A proline sat in the middle of the site on the target, a protein-tyrosine-phosphatase, in a loop running between a strand and a helix. A 65-residue minibinder lay across this surface with two helices. Every structure and every change in binding described here was computed, and none was measured.

Target: MTARLKTVLVLCTGNSARSIMAEALINSLGAGQWRAVSAGSKPTGRVNPFALAALKAAGIPPPEMPRSKSWNEFATTGAPPIDLVLTVCDSAANETCPRFHGPARVVHLPFPDPAAVEGSDTIILDAFQTVLADMQRMLPSLLMRQADCPTPR

Starting binder: GLSREERRRLEAERRALRARLDDINDEQVYYALNEPNSPAHRATYKEYVAVGRQLFEVNKRLAQQ

In silico complex, binder last:
């Protein structure tokens, strides 16, 4: 059916902060059109706790199994098809990703790195919340426009 | 800490940076969808990231008071 969930793969180099927040946000939107997963080219192996704290403060459920993982997991034989590849950091926009299955159209929408902010926990959390708030402004309209494309005719 | 004049200047800068980011938000989404990877698209998202870093720094300075 033409109403199947489309998959967006959110990329950031470390898959620990911005891509984790964007994944959770997209899955929380409730439109029923997009399912988000995330990955990185050089995963840190650990989800940044400030990403999870910012999601909690915004009332957004974290990913079911938040994990920093390699984008190669999505390029293996048998990996699910990807409809959209969304890069959310500047370094990922400059990286050549592997060939993913499906249409895998690439869109770059980089955000500043909140994990680079130094200071107290309050200062760092504020930076994460600022980035998440901007994602909440930008991602729904981007994804809605992708869903509204009149391709079947 | 911050003098009253310095705080007022930083607060004005924060408002200006936030307003600029809001304008860039709309531009970035437009170019990402309609002119992907064009020179305008790259310039817009690079400016967004740069202005965002400036906002982090202003917010950090205001929070230290």

Residues cited with numbers above 65 are the target's, including that proline, P112. The rest are the binder's.

The first variant carried E27→A and Q28→M in helix 1. E27 had no lasting contact, while Q28 lay against L109 and M138. Predicted binding was judged better than the start's. M28 added P110, and A27 stayed off the target. Methionine may suit this nonpolar patch, though neither swap was tested alone. Both were kept.

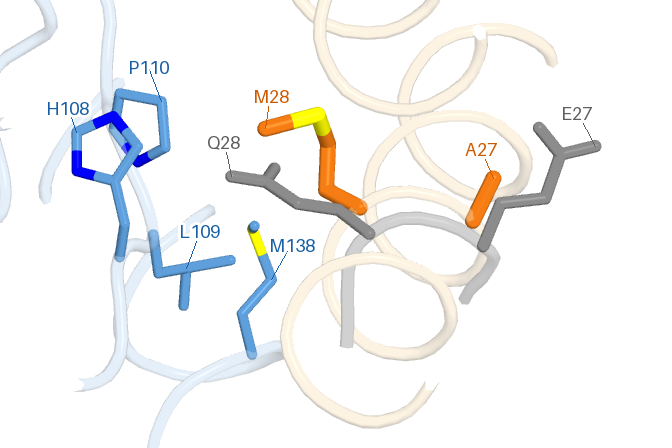
Q28→M and E27→A near target L109, P110 and M138, with old side chains gray, new ones orange and target residues blue. Here and below, any dashes link polar atoms that lie close in one sampled model; the text counts only contacts that most of the models share.

Next came N25→G and, in helix 2, Y45→K. N25 had hydrogen-bonded to D134 and touched R137 and M138, while Y45 met D90, P110 and F111. The interface was predicted to bind better. G25 only grazed M138, K45 rested on H108 and P110, and V29 gained L109. Removing a side chain perhaps let helix 1 settle closer. This became the running best.

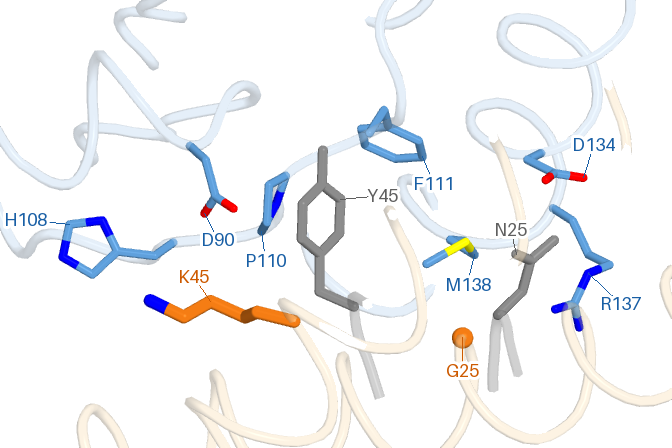
Y45→K and N25→G beside target H108, P110, D134 and M138.

L21→H and V49→Y replaced a leucine brushing D134 and R137 and a valine seated on P110 and P112. The computed effect on binding was strongly negative. Y49 hydrogen-bonded to the D90 and F111 backbones, but M28 lost P110 and A63 lost I123. H21 skimmed D134. The larger ring may have wedged the partners apart.

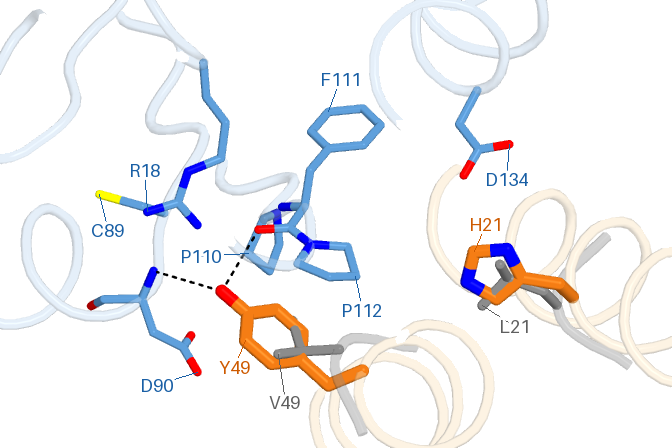
V49→Y and L21→H with target D90, F111, P112 and D134.

D22→W and D26→Q changed two helix 1 aspartates, both salt-bridged to R137. Against the running best, predicted binding was worse. W22 still leaned on R137, but Q26 held no steady contact. Losing the negative charges around the arginine was the likely cost.

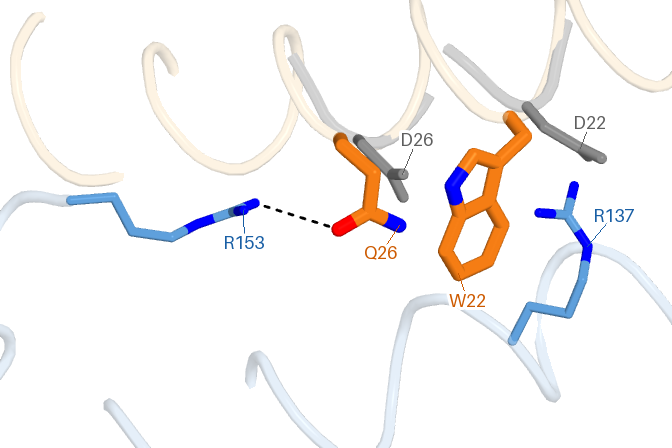
D22→W and D26→Q around target R137.

K45→H and G52→M altered helix 2, where K45 met H108 and P110 and G52 scarcely reached P112. The modelled interface bound worse. H45 hydrogen-bonded to D90, and M52 contacted P112, V131 and D134, but the salt bridge from R18 to D134 disappeared. Added bulk possibly disturbed helix 1.

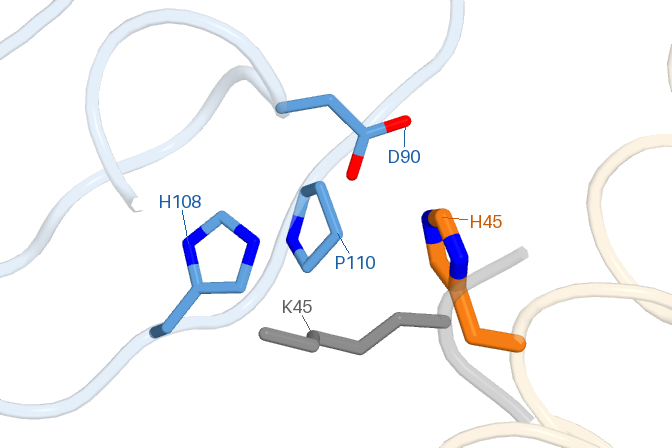
K45→H among target D90, H108 and P110.

V49→D and F56→W replaced the valine on P110 and P112 and a phenylalanine nestled between the P112 loop and A127, T130 and V131. The predicted effect was negative. D49 hardly reached P112, while W56 kept most of the pocket but lost T130. A carboxylate probably suited the proline rings poorly, although tryptophan may have contributed.

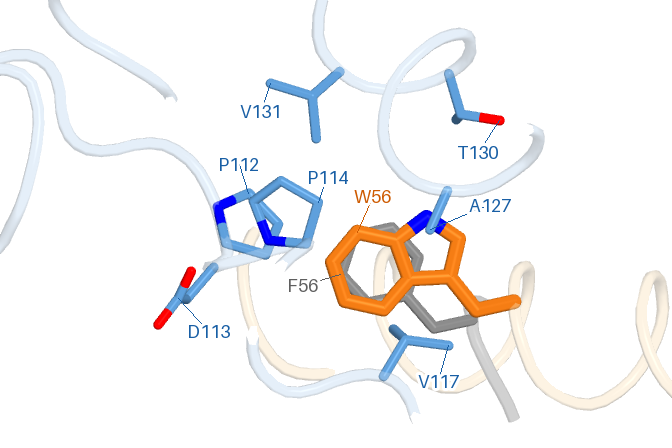
F56→W with target P112, P114, V117, T130 and V131.

Y30→E and R53→M changed a tyrosine without a steady partner and an arginine grazing P112. Computed binding was judged about equivalent, and neither was kept. E30 formed a salt bridge with R145 and M53 settled on P112, while F56 lost D113. Gains and losses may have cancelled.

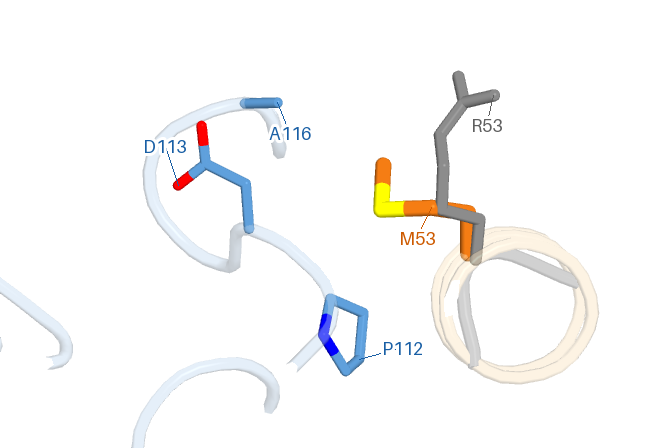
R53→M near target P112, D113 and A116.

M28→Q and K45→Y restored two starting residues. M28 had touched L109 and P110, and K45 had touched H108 and P110. The interface was predicted to bind much as the running best did. Q28 kept L109 and hydrogen-bonded to the P110 backbone, and Y45 covered A93, H108 and P110. Both positions seemed tolerant, hinting that G25 or A27 mattered to the earlier gains. M28 and K45 stayed.

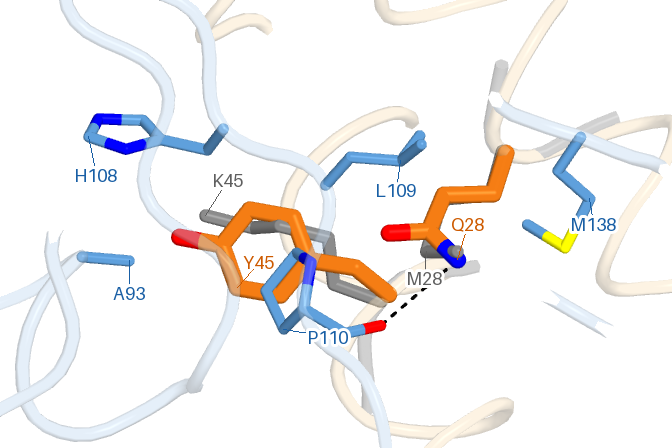
M28→Q and K45→Y beside target A93, H108, L109 and P110.

N37→L, in the binder's loop, was paired with N59→H. N37 had lightly touched H108, as N59 had D126 and T130. The modelled effect was neutral. L37 remained marginal, and H59 hydrogen-bonded to D126. At the rim, such a bond probably gains little over one to water. Neither swap was retained.

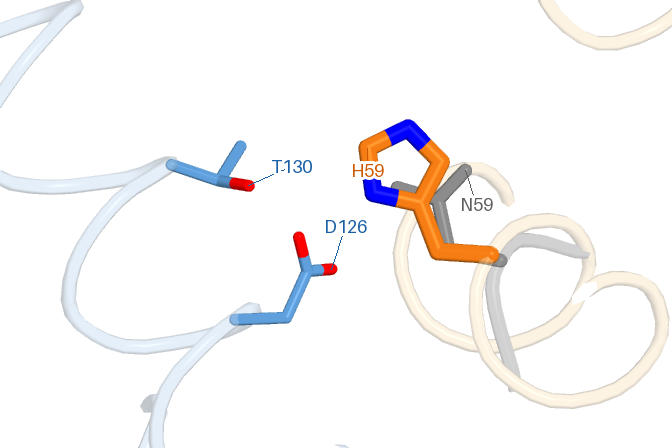
N59→H near target D126 and T130.

L21→V and Y48→H followed. L21 had brushed D134 and R137, while Y48 lay against F111, P112 and M138 and hydrogen-bonded to D134. Predicted binding was about equal, leaving the running best unchanged. V21 remained peripheral. H48 kept F111, M138 and the D134 bond, and added a bond to the P110 backbone. Another polar aromatic ring could apparently do tyrosine's job.

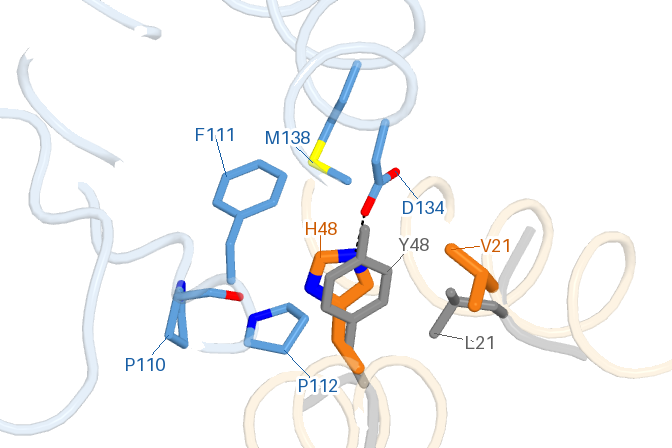
Y48→H and L21→V with target P110, F111, D134 and M138.

D26→Q and A63→W replaced an aspartate paired with R137 and an alanine touching I123. The computed interface bound no differently, and neither was adopted. Q26 let go of R137, while W63 spread over T122, I123 and D126, hydrogen-bonding to the last. Either the salt bridge was dispensable or tryptophan compensated for it.

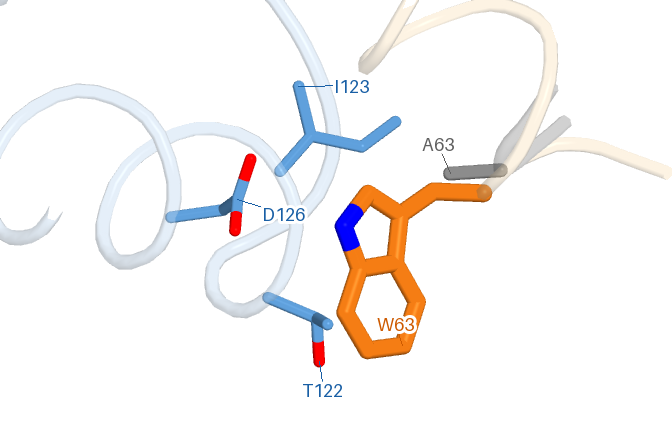
A63→W beside target T122, I123 and D126.

D22→N and Y48→R changed the other aspartate on R137 and the ring amid F111, P112, D134 and M138. The predicted effect was sharply negative. N22 hydrogen-bonded to R137. R48 salt-bridged D134 but left F111 and P112, and both R18 and D26 lost their salt bridges. The new charge pair seemingly could not replace the ring's packing and the old pairings.

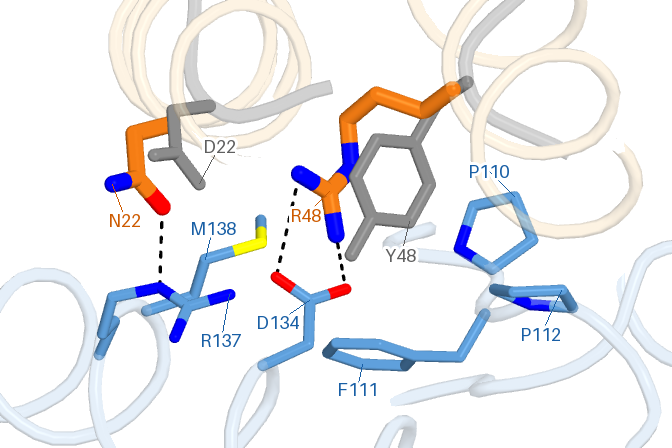
Y48→R and D22→N among target F111, P112, D134 and R137.

G25→P and F56→H replaced the glycine skimming M138 and the phenylalanine in the pocket between P112 and V131. Modelled binding was judged far worse. P25 pressed on R137 and M138, and H56 retained only V117. Proline may have distorted helix 1, and histidine was plausibly too polar for the pocket.

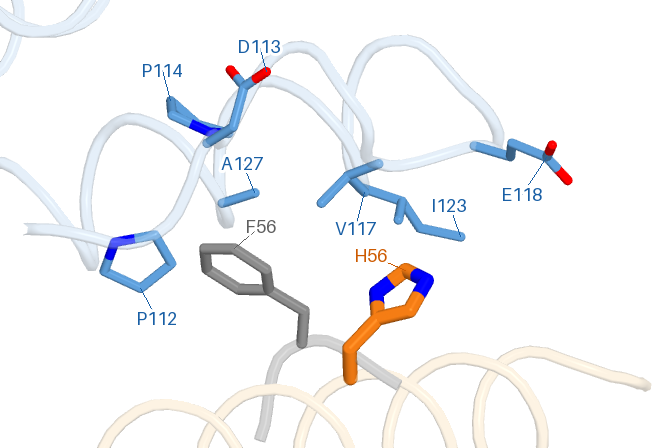
F56→H with target P112, P114, V117 and A127.

D26→N and Y48→E altered a partner of R137 and the tyrosine bonded to D134. The variant was predicted to bind far worse. It could not be placed reliably on the target, so no contacts explained the result. Repulsion between E48 and D134, with loss of the ring, was a reasonable guess.

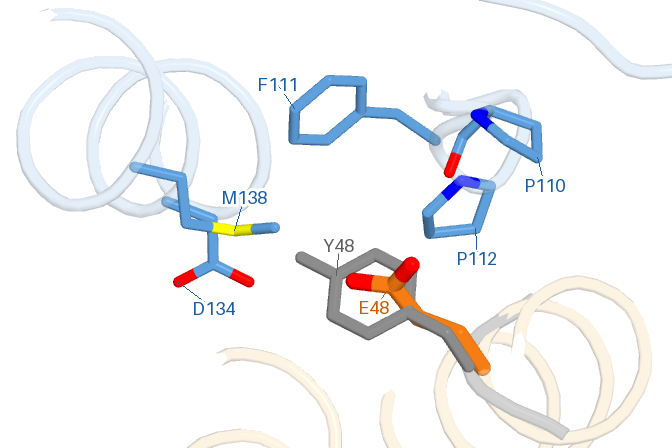
Y48→E, overlaid on the earlier design's pose, near target F111, P112, D134 and M138.

G25→L and V29→I enlarged the glycine by M138 and a valine contacting L109, M138 and L142. The computed effect was strongly negative. Both new side chains met only M138, and D26 lost its salt bridge to R137. Extra volume probably pushed helix 1 out of its close fit.

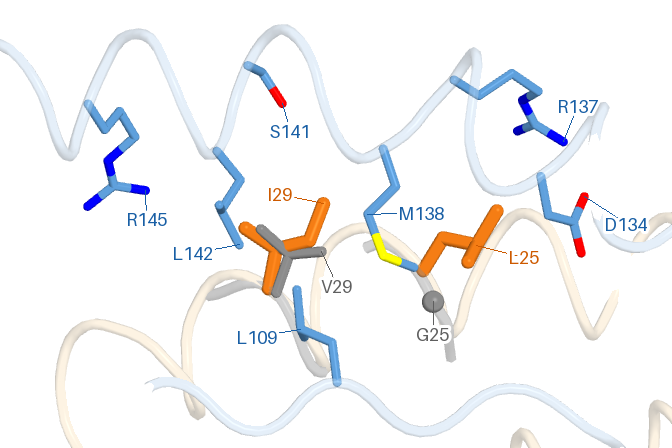
V29→I and G25→L facing target L109, R137, M138 and L142.

V29→R and L33→A changed that same valine and a leucine resting on L142, R145 and Q146. Predicted binding was far worse than the running best's. The binder shifted, with R29 touching M138 near the like-charged R137, and A33 keeping only R145. Repulsion and lost hydrophobic contact were both likely contributors.

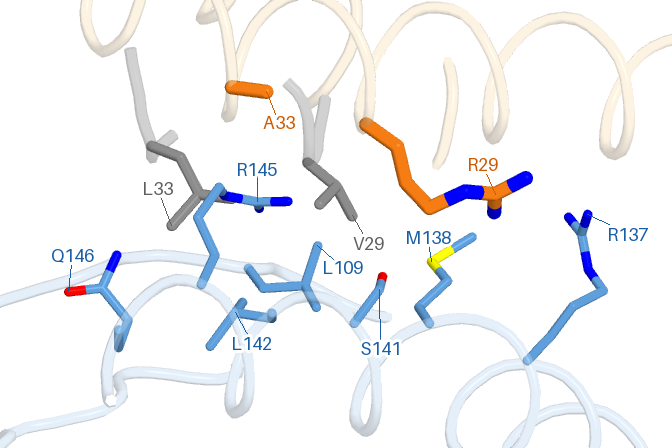
V29→R and L33→A with target R137, M138, L142 and R145.

The best design overall carried N25→G, E27→A, Q28→M and Y45→K. Its interface was confidently modelled, and it was predicted to bind better than the start.

Final binder: GLSREERRRLEAERRALRARLDDIGDAMVYYALNEPNSPAHRATKKEYVAVGRQLFEVNKRLAQQ

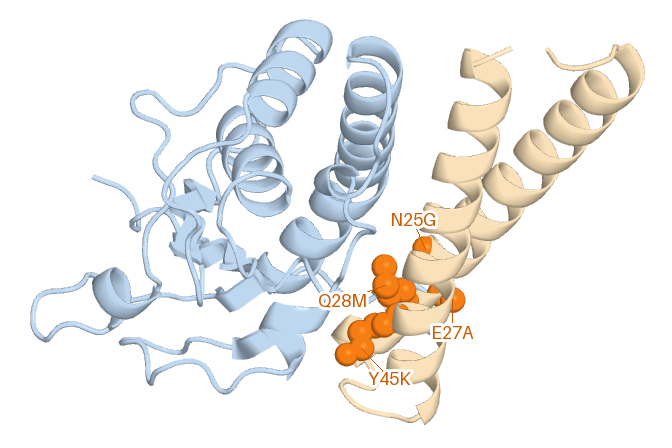
The final complex, with the target pale blue, the binder pale orange and side chains changed from the start as orange spheres.

Because swaps came in pairs, the lessons for single positions remain inferences. On helix 2, the predictions favored phenylalanine at 56 in the pocket beside P112, a small nonpolar residue at 49, and an aromatic ring at 48 able to hydrogen-bond to D134. On helix 1, they favored glycine at 25, valine at 29 and leucine at 33 along M138 and L142, with acidic residues facing R137, especially at 22, and R18 paired with D134. Positions 28 and 45 accepted alternatives, and extra rim contacts brought no clear gain. The predictions disfavored added bulk at 25, 29 or 49, charge at 29, 48 or 49, and a polar ring at 56.